# Antibody Fv substitutions against a PemK-like protein

The target is a PemK-like protein from Methanoregulaceae: MSRYRKGDVILARIRISERGMAKIRPAVVIATLGEDLLLYPISHTPSWDQASVPLSLNDFIEGGLDILDDSHILTGQAVKISMSEVLGKKGRLSGPAMEILPTLTGP

Starting Fv, with each chain numbered sequentially: VH: QVQLVQSGAEVKKPGASVKVSCKGSGYNFIRHLIHWVRQAPGQRLEWIGEIFAEVLNAKYNQKFKGRVTLTVDISASTAYMELSSLRSEDTAVYYCARPIDNTPSIILIWGQGTLVTVSS VL: DVVMTQSPLSLPVTPGEPASISCRSSQSLLDRNGNNYLNWYLQKPGQSPQLLIYGASNRASGVPDRFSGSGSGTDFTLKISRVEAEDVGVYYCMQTYQLPHTFGQGTKVEIK

A model of the two together, with the target as the first chain:
Amino acid sequence: MSRYRKGDVILARIRISERGMAKIRPAVVIATLGEDLLLYPISHTPSWDQASVPLSLNDFIEGGLDILDDSHILTGQAVKISMSEVLGKKGRLSGPAMEILPTLTGP
Amino acid sequence: QVQLVQSGAEVKKPGASVKVSCKGSGYNFIRHLIHWVRQAPGQRLEWIGEIFAEVLNAKYNQKFKGRVTLTVDISASTAYMELSSLRSEDTAVYYCARPIDNTPSIILIWGQGTLVTVSS
Amino acid sequence: DVVMTQSPLSLPVTPGEPASISCRSSQSLLDRNGNNYLNWYLQKPGQSPQLLIYGASNRASGVPDRFSGSGSGTDFTLKISRVEAEDVGVYYCMQTYQLPHTFGQGTKVEIK
Repeated sequence: MSRYRKGDVILARIRISERGMAKIRPAVVIATLGEDLLLYPISHTPSWDQASVPLSLNDFIEGGLDILDDSHILTGQAVKISMSEVLGKKGRLSGPAMEILPTLTGP
Repeated sequence: QVQLVQSGAEVKKPGASVKVSCKGSGYNFIRHLIHWVRQAPGQRLEWIGEIFAEVLNAKYNQKFKGRVTLTVDISASTAYMELSSLRSEDTAVYYCARPIDNTPSIILIWGQGTLVTVSS
Repeated sequence: DVVMTQSPLSLPVTPGEPASISCRSSQSLLDRNGNNYLNWYLQKPGQSPQLLIYGASNRASGVPDRFSGSGSGTDFTLKISRVEAEDVGVYYCMQTYQLPHTFGQGTKVEIK
């Protein structure tokens, strides 16, 4: 059974760039896929050519990030990682905050 | 500028415990992993474990399971490695090390090492 | 655990000549995006390890051009194009693909 669920915000080893190694970053859990997680990464520097949604402390129902800077959920850059890449949970987004995020509909 | 400074050499008897400190300076301590690695005389380097202070996540080489504890004191920007039930084969230089940035696989910055000698 | 095997274990060299060190892993260190999780370190006598190469082929900042890394998957090579006296020490490969991270036996490079 997965320790992490849809709506959790975690810190994990995540690659956003196709050429880089993984970095420790926050992310929103979108789905659990066996031993893997499907995530939207969180960043202070959204890409001009990729979709993103602003994130604030008001979007959390549990915990939060140290959001002293503006943060964005990178909804155009979903990634899949192994559970072994997760370092820990930072919080959980509210139902309304999750409902704003696009639904992943493809393969 | 970015530095890891470790506590001094220790001499211990078998069965005792040792706690090595590693003080980080010149960076935001909670944002970076601290790895612990040891090297017995004439032997290869051996990874002990890692700790990430932001979420207090520690992972251990199972070889040391039950004998090693990694902790941090965030207010002092200091990581600790405690090894219990010491044996003569635990005689080694113990290093802390930190990745280049938030890329955990690129371990760049090393402390000076702490010699722990376990002898009767 | 991933077993890392270095060859040779001892490498006497003449200054100015090339040197080559092999590292082989018991399983692939290549991820699905083409990154190899292999680092090379030099430990000079009495010093802490210093990073030379990360990701199999990328030189760390401040490392001279005479050091180069190559290879992928399970077979990796560190080359020194012209050995200098300051290059003596023990060279280690390290995998960071999975926990526990593991090192090779070391290759002692010394001036003959």

All structures and binding effects are computational predictions, not experimental measurements.

## Candidate 1

The heavy-chain substitution H:p.Asn57Gly, together with the light-chain substitution L:p.His101Tyr, is predicted to improve binding over the starting Fv. In CDR-H2, H:Asn57 rests against Leu87 and hydrogen-bonds to its backbone (unprefixed residues are the target's), whereas glycine only grazes it. In CDR-L3, tyrosine forms a hydrogen bond to Arg13 that histidine lacks.

H:Lys59 also moves out of close range of the like-charged Arg13 and meets Leu87, while H:Val55 reaches Leu11. Glycine may make room for these neighbors, but neither substitution is tested alone. Both carry forward, making this candidate the parent.

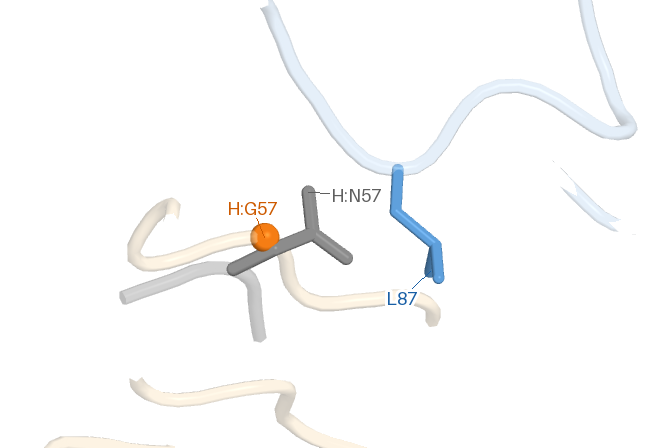
H:p.Asn57Gly beside Leu87, with the old side chain in gray, the new residue in orange and the target in blue. Only one of the repeated predictions is pictured each time, with dashes for its possible hydrogen bonds; some don't hold up in repeat predictions, and the text doesn't count them.

## Candidate 2

The calculation favors H:p.Arg31Lys with L:p.Arg32Ser. In CDR-H1, lysine turns a marginal contact with Asp66 into a salt bridge. In CDR-L1, serine hydrogen-bonds to Arg15, where arginine has no stable partner. H:Glu54 and H:Val55 also gain packing against Lys90. A small neutral residue plausibly suits the positive Arg15, although the two contributions cannot be separated. Both substitutions join the parent.

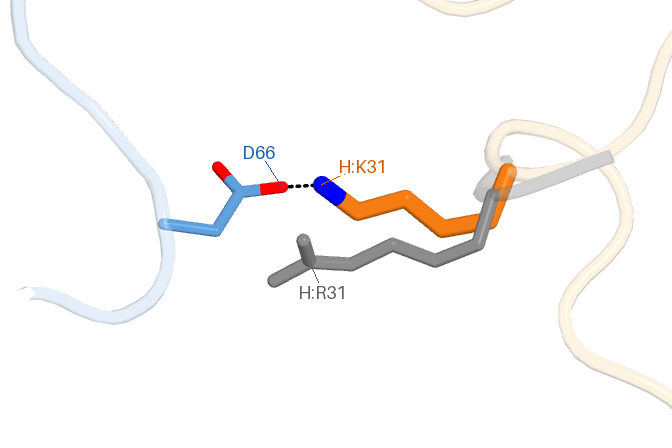
H:p.Arg31Lys beside Asp66.

## Candidate 3

With H:p.Glu54Val and L:p.Ser32Asp, the modelled interface deteriorates sharply. In CDR-H2, valine keeps glutamate's packing against Leu11 and Lys90 and removes a negative charge near Asp66, but forfeits the Lys90 salt bridge. L:Asp32 loses serine's bond to Arg15 despite its complementary charge, and the salt bridge from H:Lys31 to Asp66 also disappears. These polar losses may outweigh any relief of repulsion. The parent is retained.

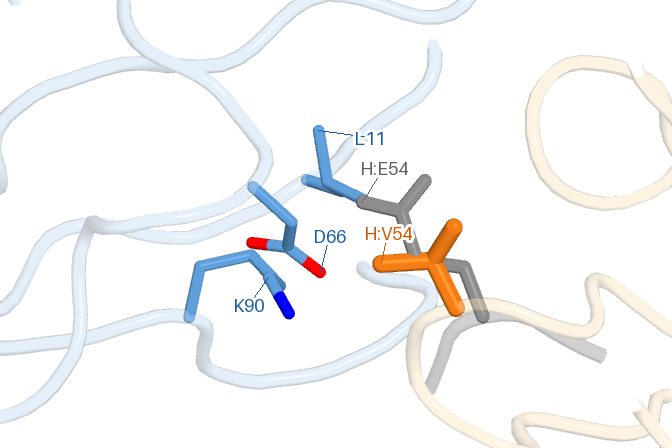
H:p.Glu54Val with Leu11, Asp66 and Lys90.

## Candidate 4

The predicted effect of H:p.Thr103Asp with L:p.Asn33Gly is strongly negative. In the parent, H:Thr103 of CDR-H3 touches Met21 and hydrogen-bonds to Lys23, while L:Asn33 of CDR-L1 bonds to Arg15 and the backbone of Ile16, Glu18 and Gly20. The candidate docks differently, with aspartate against His44 and the glycine backbone bonded to Trp48. Losing the asparagine amide may release the target loop, though the added charge could also contribute. Neither substitution is kept.

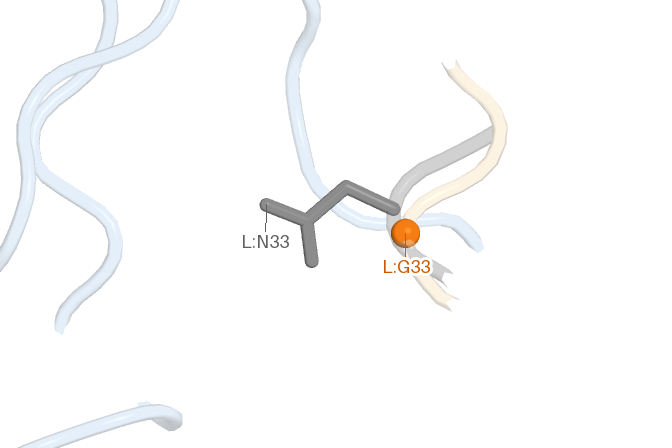
L:p.Asn33Gly, with the parent superimposed on the new pose.

## Candidate 5

H:p.Gly57Arg is strongly disfavored by the calculation. Arginine gains a hydrogen bond to Tyr4 but brings its positive charge close to Arg3. H:Val55 loses contact with Leu11 and Lys90, and H:Lys59 with Leu87. Since two of these contacts are also absent with the original asparagine, the position appears best left small. Glycine stays.

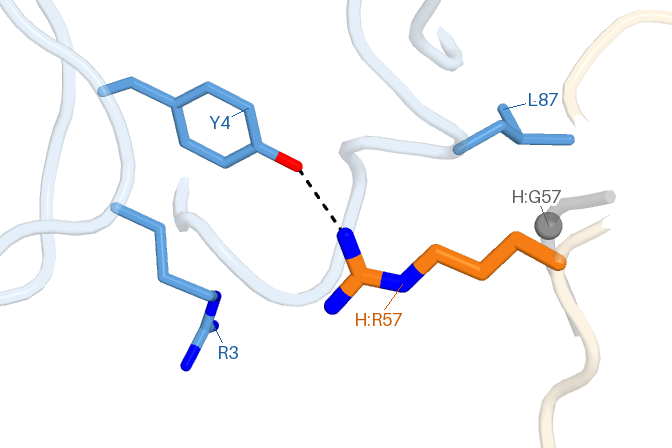
H:p.Gly57Arg with Arg3, Tyr4 and Leu87.

## Candidate 6

With H:p.Phe52Leu, the modelled interface improves. The CDR-H2 phenylalanine lies against Leu11 and Ile24 on the target's strands, while leucine only brushes these residues and Leu87. The one new feature elsewhere is H:Lys31 approaching the like-charged Lys90, so the contacts do not explain the gain. This candidate becomes the parent.

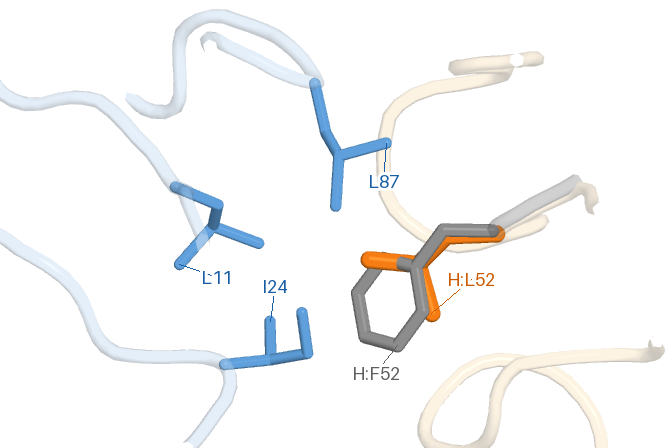
H:p.Phe52Leu with Leu11, Ile24 and Leu87.

## Candidate 7

H:p.Ile30Thr is predicted to impair binding severely. The CDR-H1 isoleucine has no consistent contact with the target, yet the threonine variant cannot be placed reliably. Direct contacts offer no explanation, although the larger nonpolar side chain might support the loop's shape. The parent is unchanged.

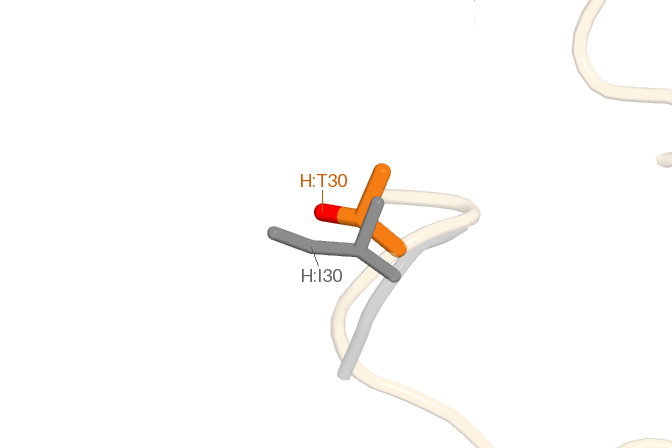
H:p.Ile30Thr, superimposed on the parent's pose.

## Candidate 8

The calculation strongly disfavors H:p.Val55Tyr with H:p.Asn102Tyr. H:Val55 in CDR-H2 fits among Leu11, Leu87, Gly88 and Lys90. H:Asn102 in CDR-H3 lies against Lys23 and bonds to the Ile24 backbone through both its main chain and its side chain. The candidate has no dependable binding mode. A bulky ring may crowd either site, and neither substitution is retained.

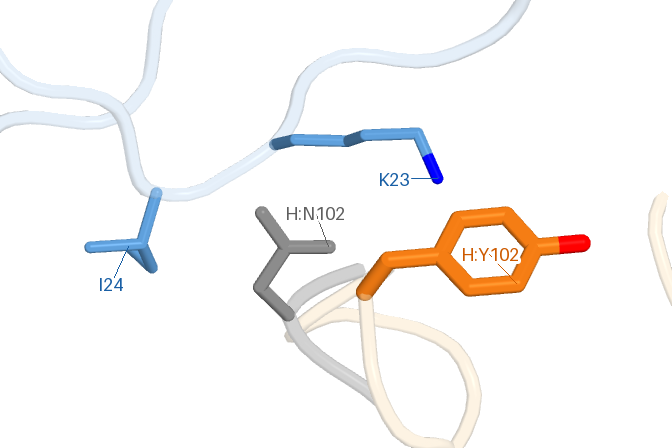
H:p.Asn102Tyr on the parent's pose, with Lys23 and Ile24.

## Candidate 9

L:p.Tyr37Asp has a large negative predicted effect. The CDR-L1 tyrosine rests against Met21 and hydrogen-bonds to the Ala22 backbone. Aspartate instead pairs with Lys23 in a different docking arrangement. The new salt bridge apparently cannot replace the ring's packing and the hydroxyl's bond, and the parent keeps tyrosine.

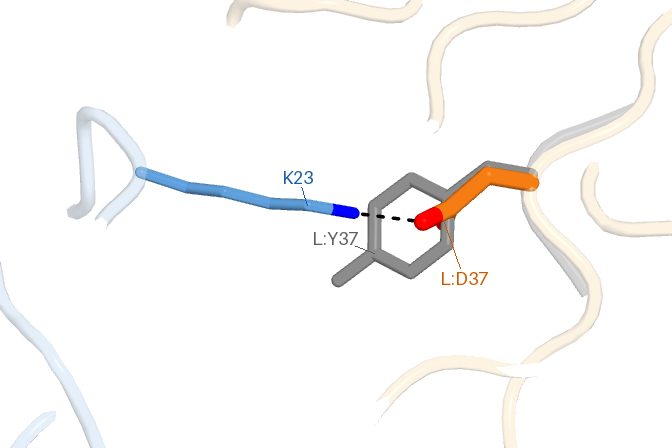
L:p.Tyr37Asp beside Lys23, with the parent superimposed on the new pose.

## Candidate 10

Combining H:p.Asn102Gly with L:p.Tyr37Trp is predicted to impair binding greatly. Glycine loses both hydrogen bonds to Ile24 and only skims the target. Tryptophan contacts Arg15, Met21 and Ala22 but lacks tyrosine's backbone bond. H:Leu52 gains packing against Leu87, while L:Asp31 no longer packs against Arg15 and L:Ser32 loses its bond to it. Added nonpolar contact seems a poor exchange for these hydrogen bonds, though the cost of each substitution is unresolved. Both are discarded.

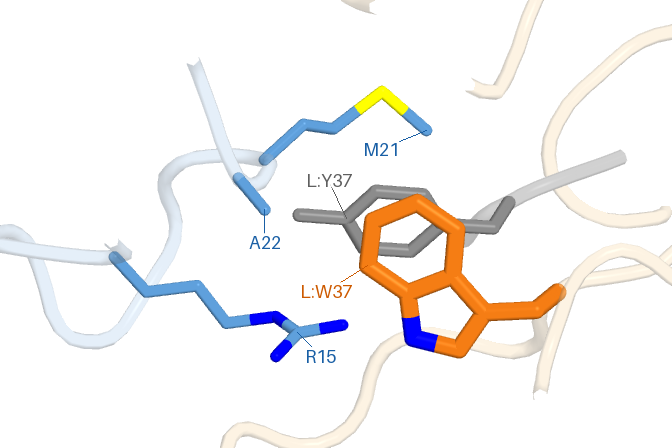
L:p.Tyr37Trp with Arg15, Met21 and Ala22.

## Candidate 11

H:p.Glu50Asp is disfavored by the calculation. Either acid at this CDR-H2 position forms a salt bridge with Arg13. With aspartate, however, H:Lys59 loses contact with Glu85 and L:Ser32 loses its bond to Arg15. The shorter side chain may hold the bridge only through small shifts elsewhere. Glutamate is retained.

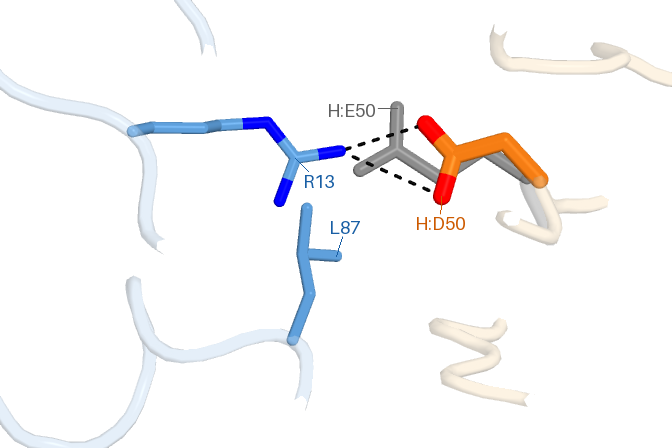
H:p.Glu50Asp with Arg13 and Leu87.

## Candidate 12

L:p.Asn36Tyr leaves predicted binding essentially unchanged. Both residues make only glancing contact with Met21, and the sole addition is L:Asn33 packing against Glu18. This CDR-L1 side chain appears peripheral to the interface, and the parent remains as it is.

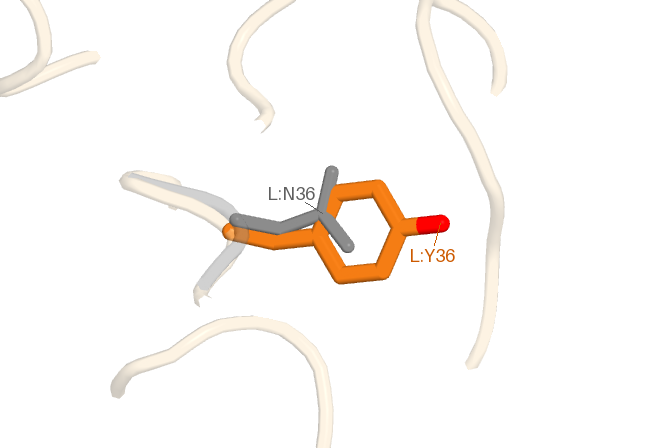
Close-up of L:p.Asn36Tyr.

## Candidate 13

The modelled interface deteriorates markedly with H:p.Lys59Trp and H:p.Ser105Phe. H:Lys59 in CDR-H2 hydrogen-bonds to the backbone of Ser84 and Val86 and lies along Glu85 and Leu87, while H:Ser105 in CDR-H3 touches Met21. The candidate's position on the target is uncertain. Loss of the lysine amine or crowding by either ring could be responsible. Neither substitution carries forward.

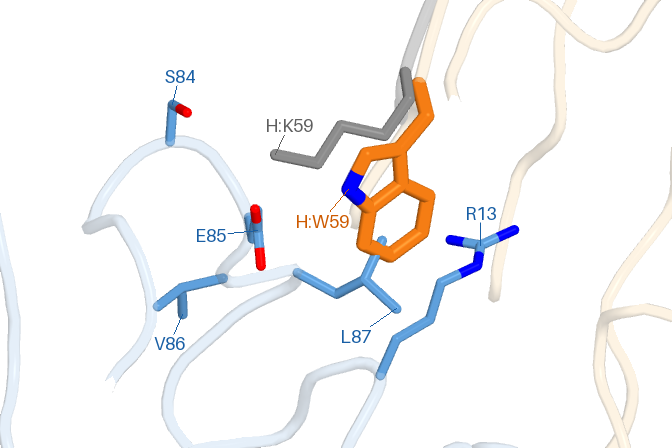
H:p.Lys59Trp on the parent's pose, with Arg13 and Ser84 through Leu87.

## Candidate 14

For H:p.Pro104Asp with L:p.Asn33Ser, the predicted effect is strongly negative. The CDR-H3 proline sits against Arg13, Lys23 and Ile24, and L:Asn33 bonds to the backbone of Ile16, Glu18 and Gly20. No reliable complex emerges for the candidate. Aspartate may lack the necessary rigidity and nonpolar surface, and serine may be too short to reproduce the amide's bonds. The parent stands.

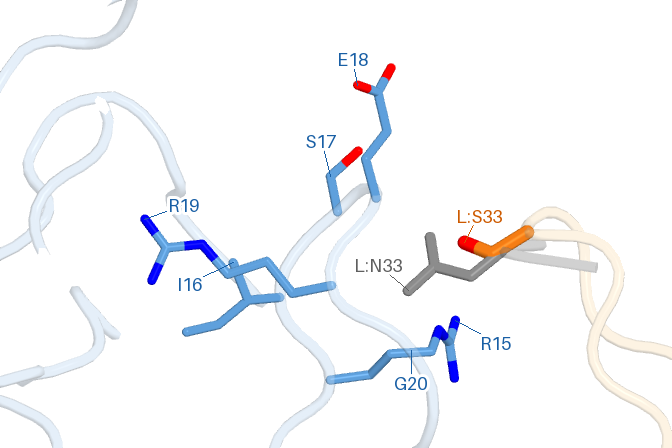
L:p.Asn33Ser on the parent's pose, with Arg15 through Gly20.

## Candidate 15

H:p.Pro104Ala is predicted to impair binding. Alanine preserves the contacts with Arg13 and Ile24 but no longer reaches Lys23, and H:Lys59 loses its packing against Glu85. Consistent with candidate 14, the proline ring may supply both contact surface and a defined loop shape. Proline is kept.

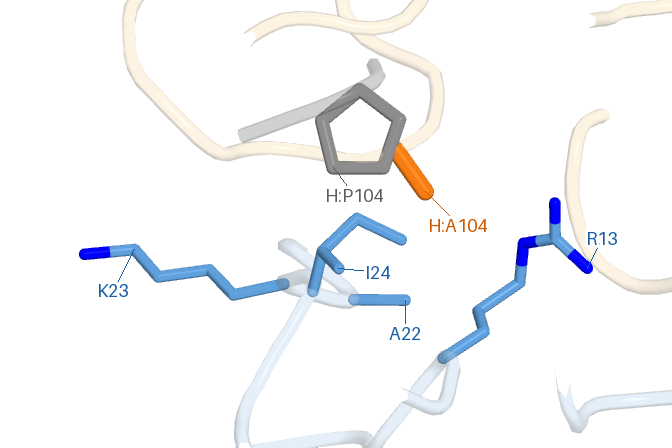
H:p.Pro104Ala with Arg13, Ala22, Lys23 and Ile24.

## Candidate 16

Together, H:p.Asn102Asp and H:p.Ser105Thr are strongly disfavored by the calculation. The parent residues engage Lys23, Ile24 and Met21, whereas the candidate cannot be docked with confidence. Aspartate matches asparagine in size but lacks its amide donor, which may break a bond to the Ile24 backbone. Threonine's extra methyl group could also crowd Met21. Neither substitution is adopted.

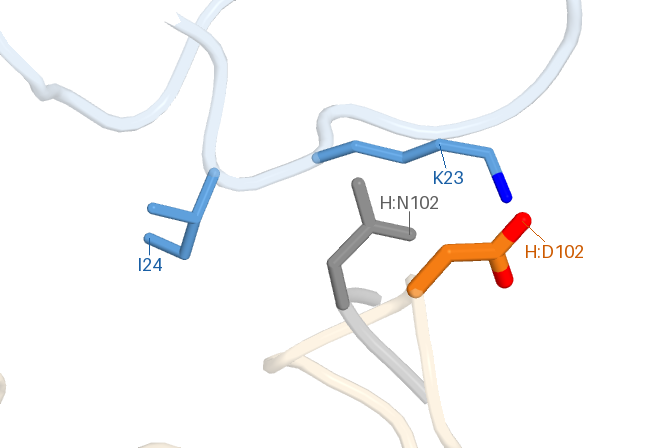
H:p.Asn102Asp on the parent's pose, with Lys23 and Ile24.

## Final design and predicted preferences

Candidate 6 is the best overall and is strongly favored by the calculation over the starting Fv. It carries H:p.Arg31Lys, H:p.Phe52Leu, H:p.Asn57Gly, L:p.Arg32Ser and L:p.His101Tyr, and its interface is modelled with confidence.

Final sequence: VH: QVQLVQSGAEVKKPGASVKVSCKGSGYNFIKHLIHWVRQAPGQRLEWIGEILAEVLGAKYNQKFKGRVTLTVDISASTAYMELSSLRSEDTAVYYCARPIDNTPSIILIWGQGTLVTVSS VL: DVVMTQSPLSLPVTPGEPASISCRSSQSLLDSNGNNYLNWYLQKPGQSPQLLIYGASNRASGVPDRFSGSGSGTDFTLKISRVEAEDVGVYYCMQTYQLPYTFGQGTKVEIK

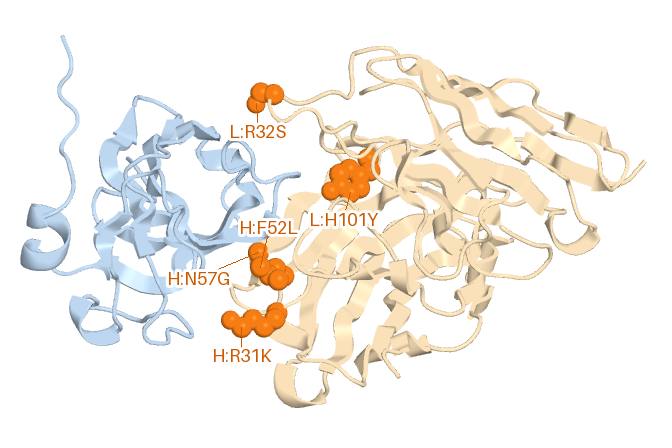
The final complex, with the target in pale blue, the Fv in pale orange and side chains that differ from the start as orange spheres.

The predictions favor well-placed partners for the target's charges: glutamate at H:50 for Arg13 and at H:54 for Lys90, lysine at H:31 for Asp66, and aspartate at L:31 for Arg15. The hydroxyls of L:Tyr101 and L:Ser32 add bonds to Arg13 and Arg15, respectively. Exposed target backbone is met by hydrogen-bonding side chains at H:Asn102, H:Lys59, L:Asn33 and L:Tyr37, the last also packing against Met21 alongside CDR-H3. Around Leu11, Ile24 and Leu87, the favored residues are compact and nonpolar: H:Leu52, H:Val55 and H:Pro104, with glycine at H:57.

The calculations argue against enlarging H:57, shortening H:Glu50, replacing H:Pro104, or trading backbone hydrogen bonds for bulk or a new salt bridge. They also favor keeping H:Ile30, despite its lack of stable target contact. Preferences drawn only from paired substitutions or from modelled contacts are less certain than those tested singly.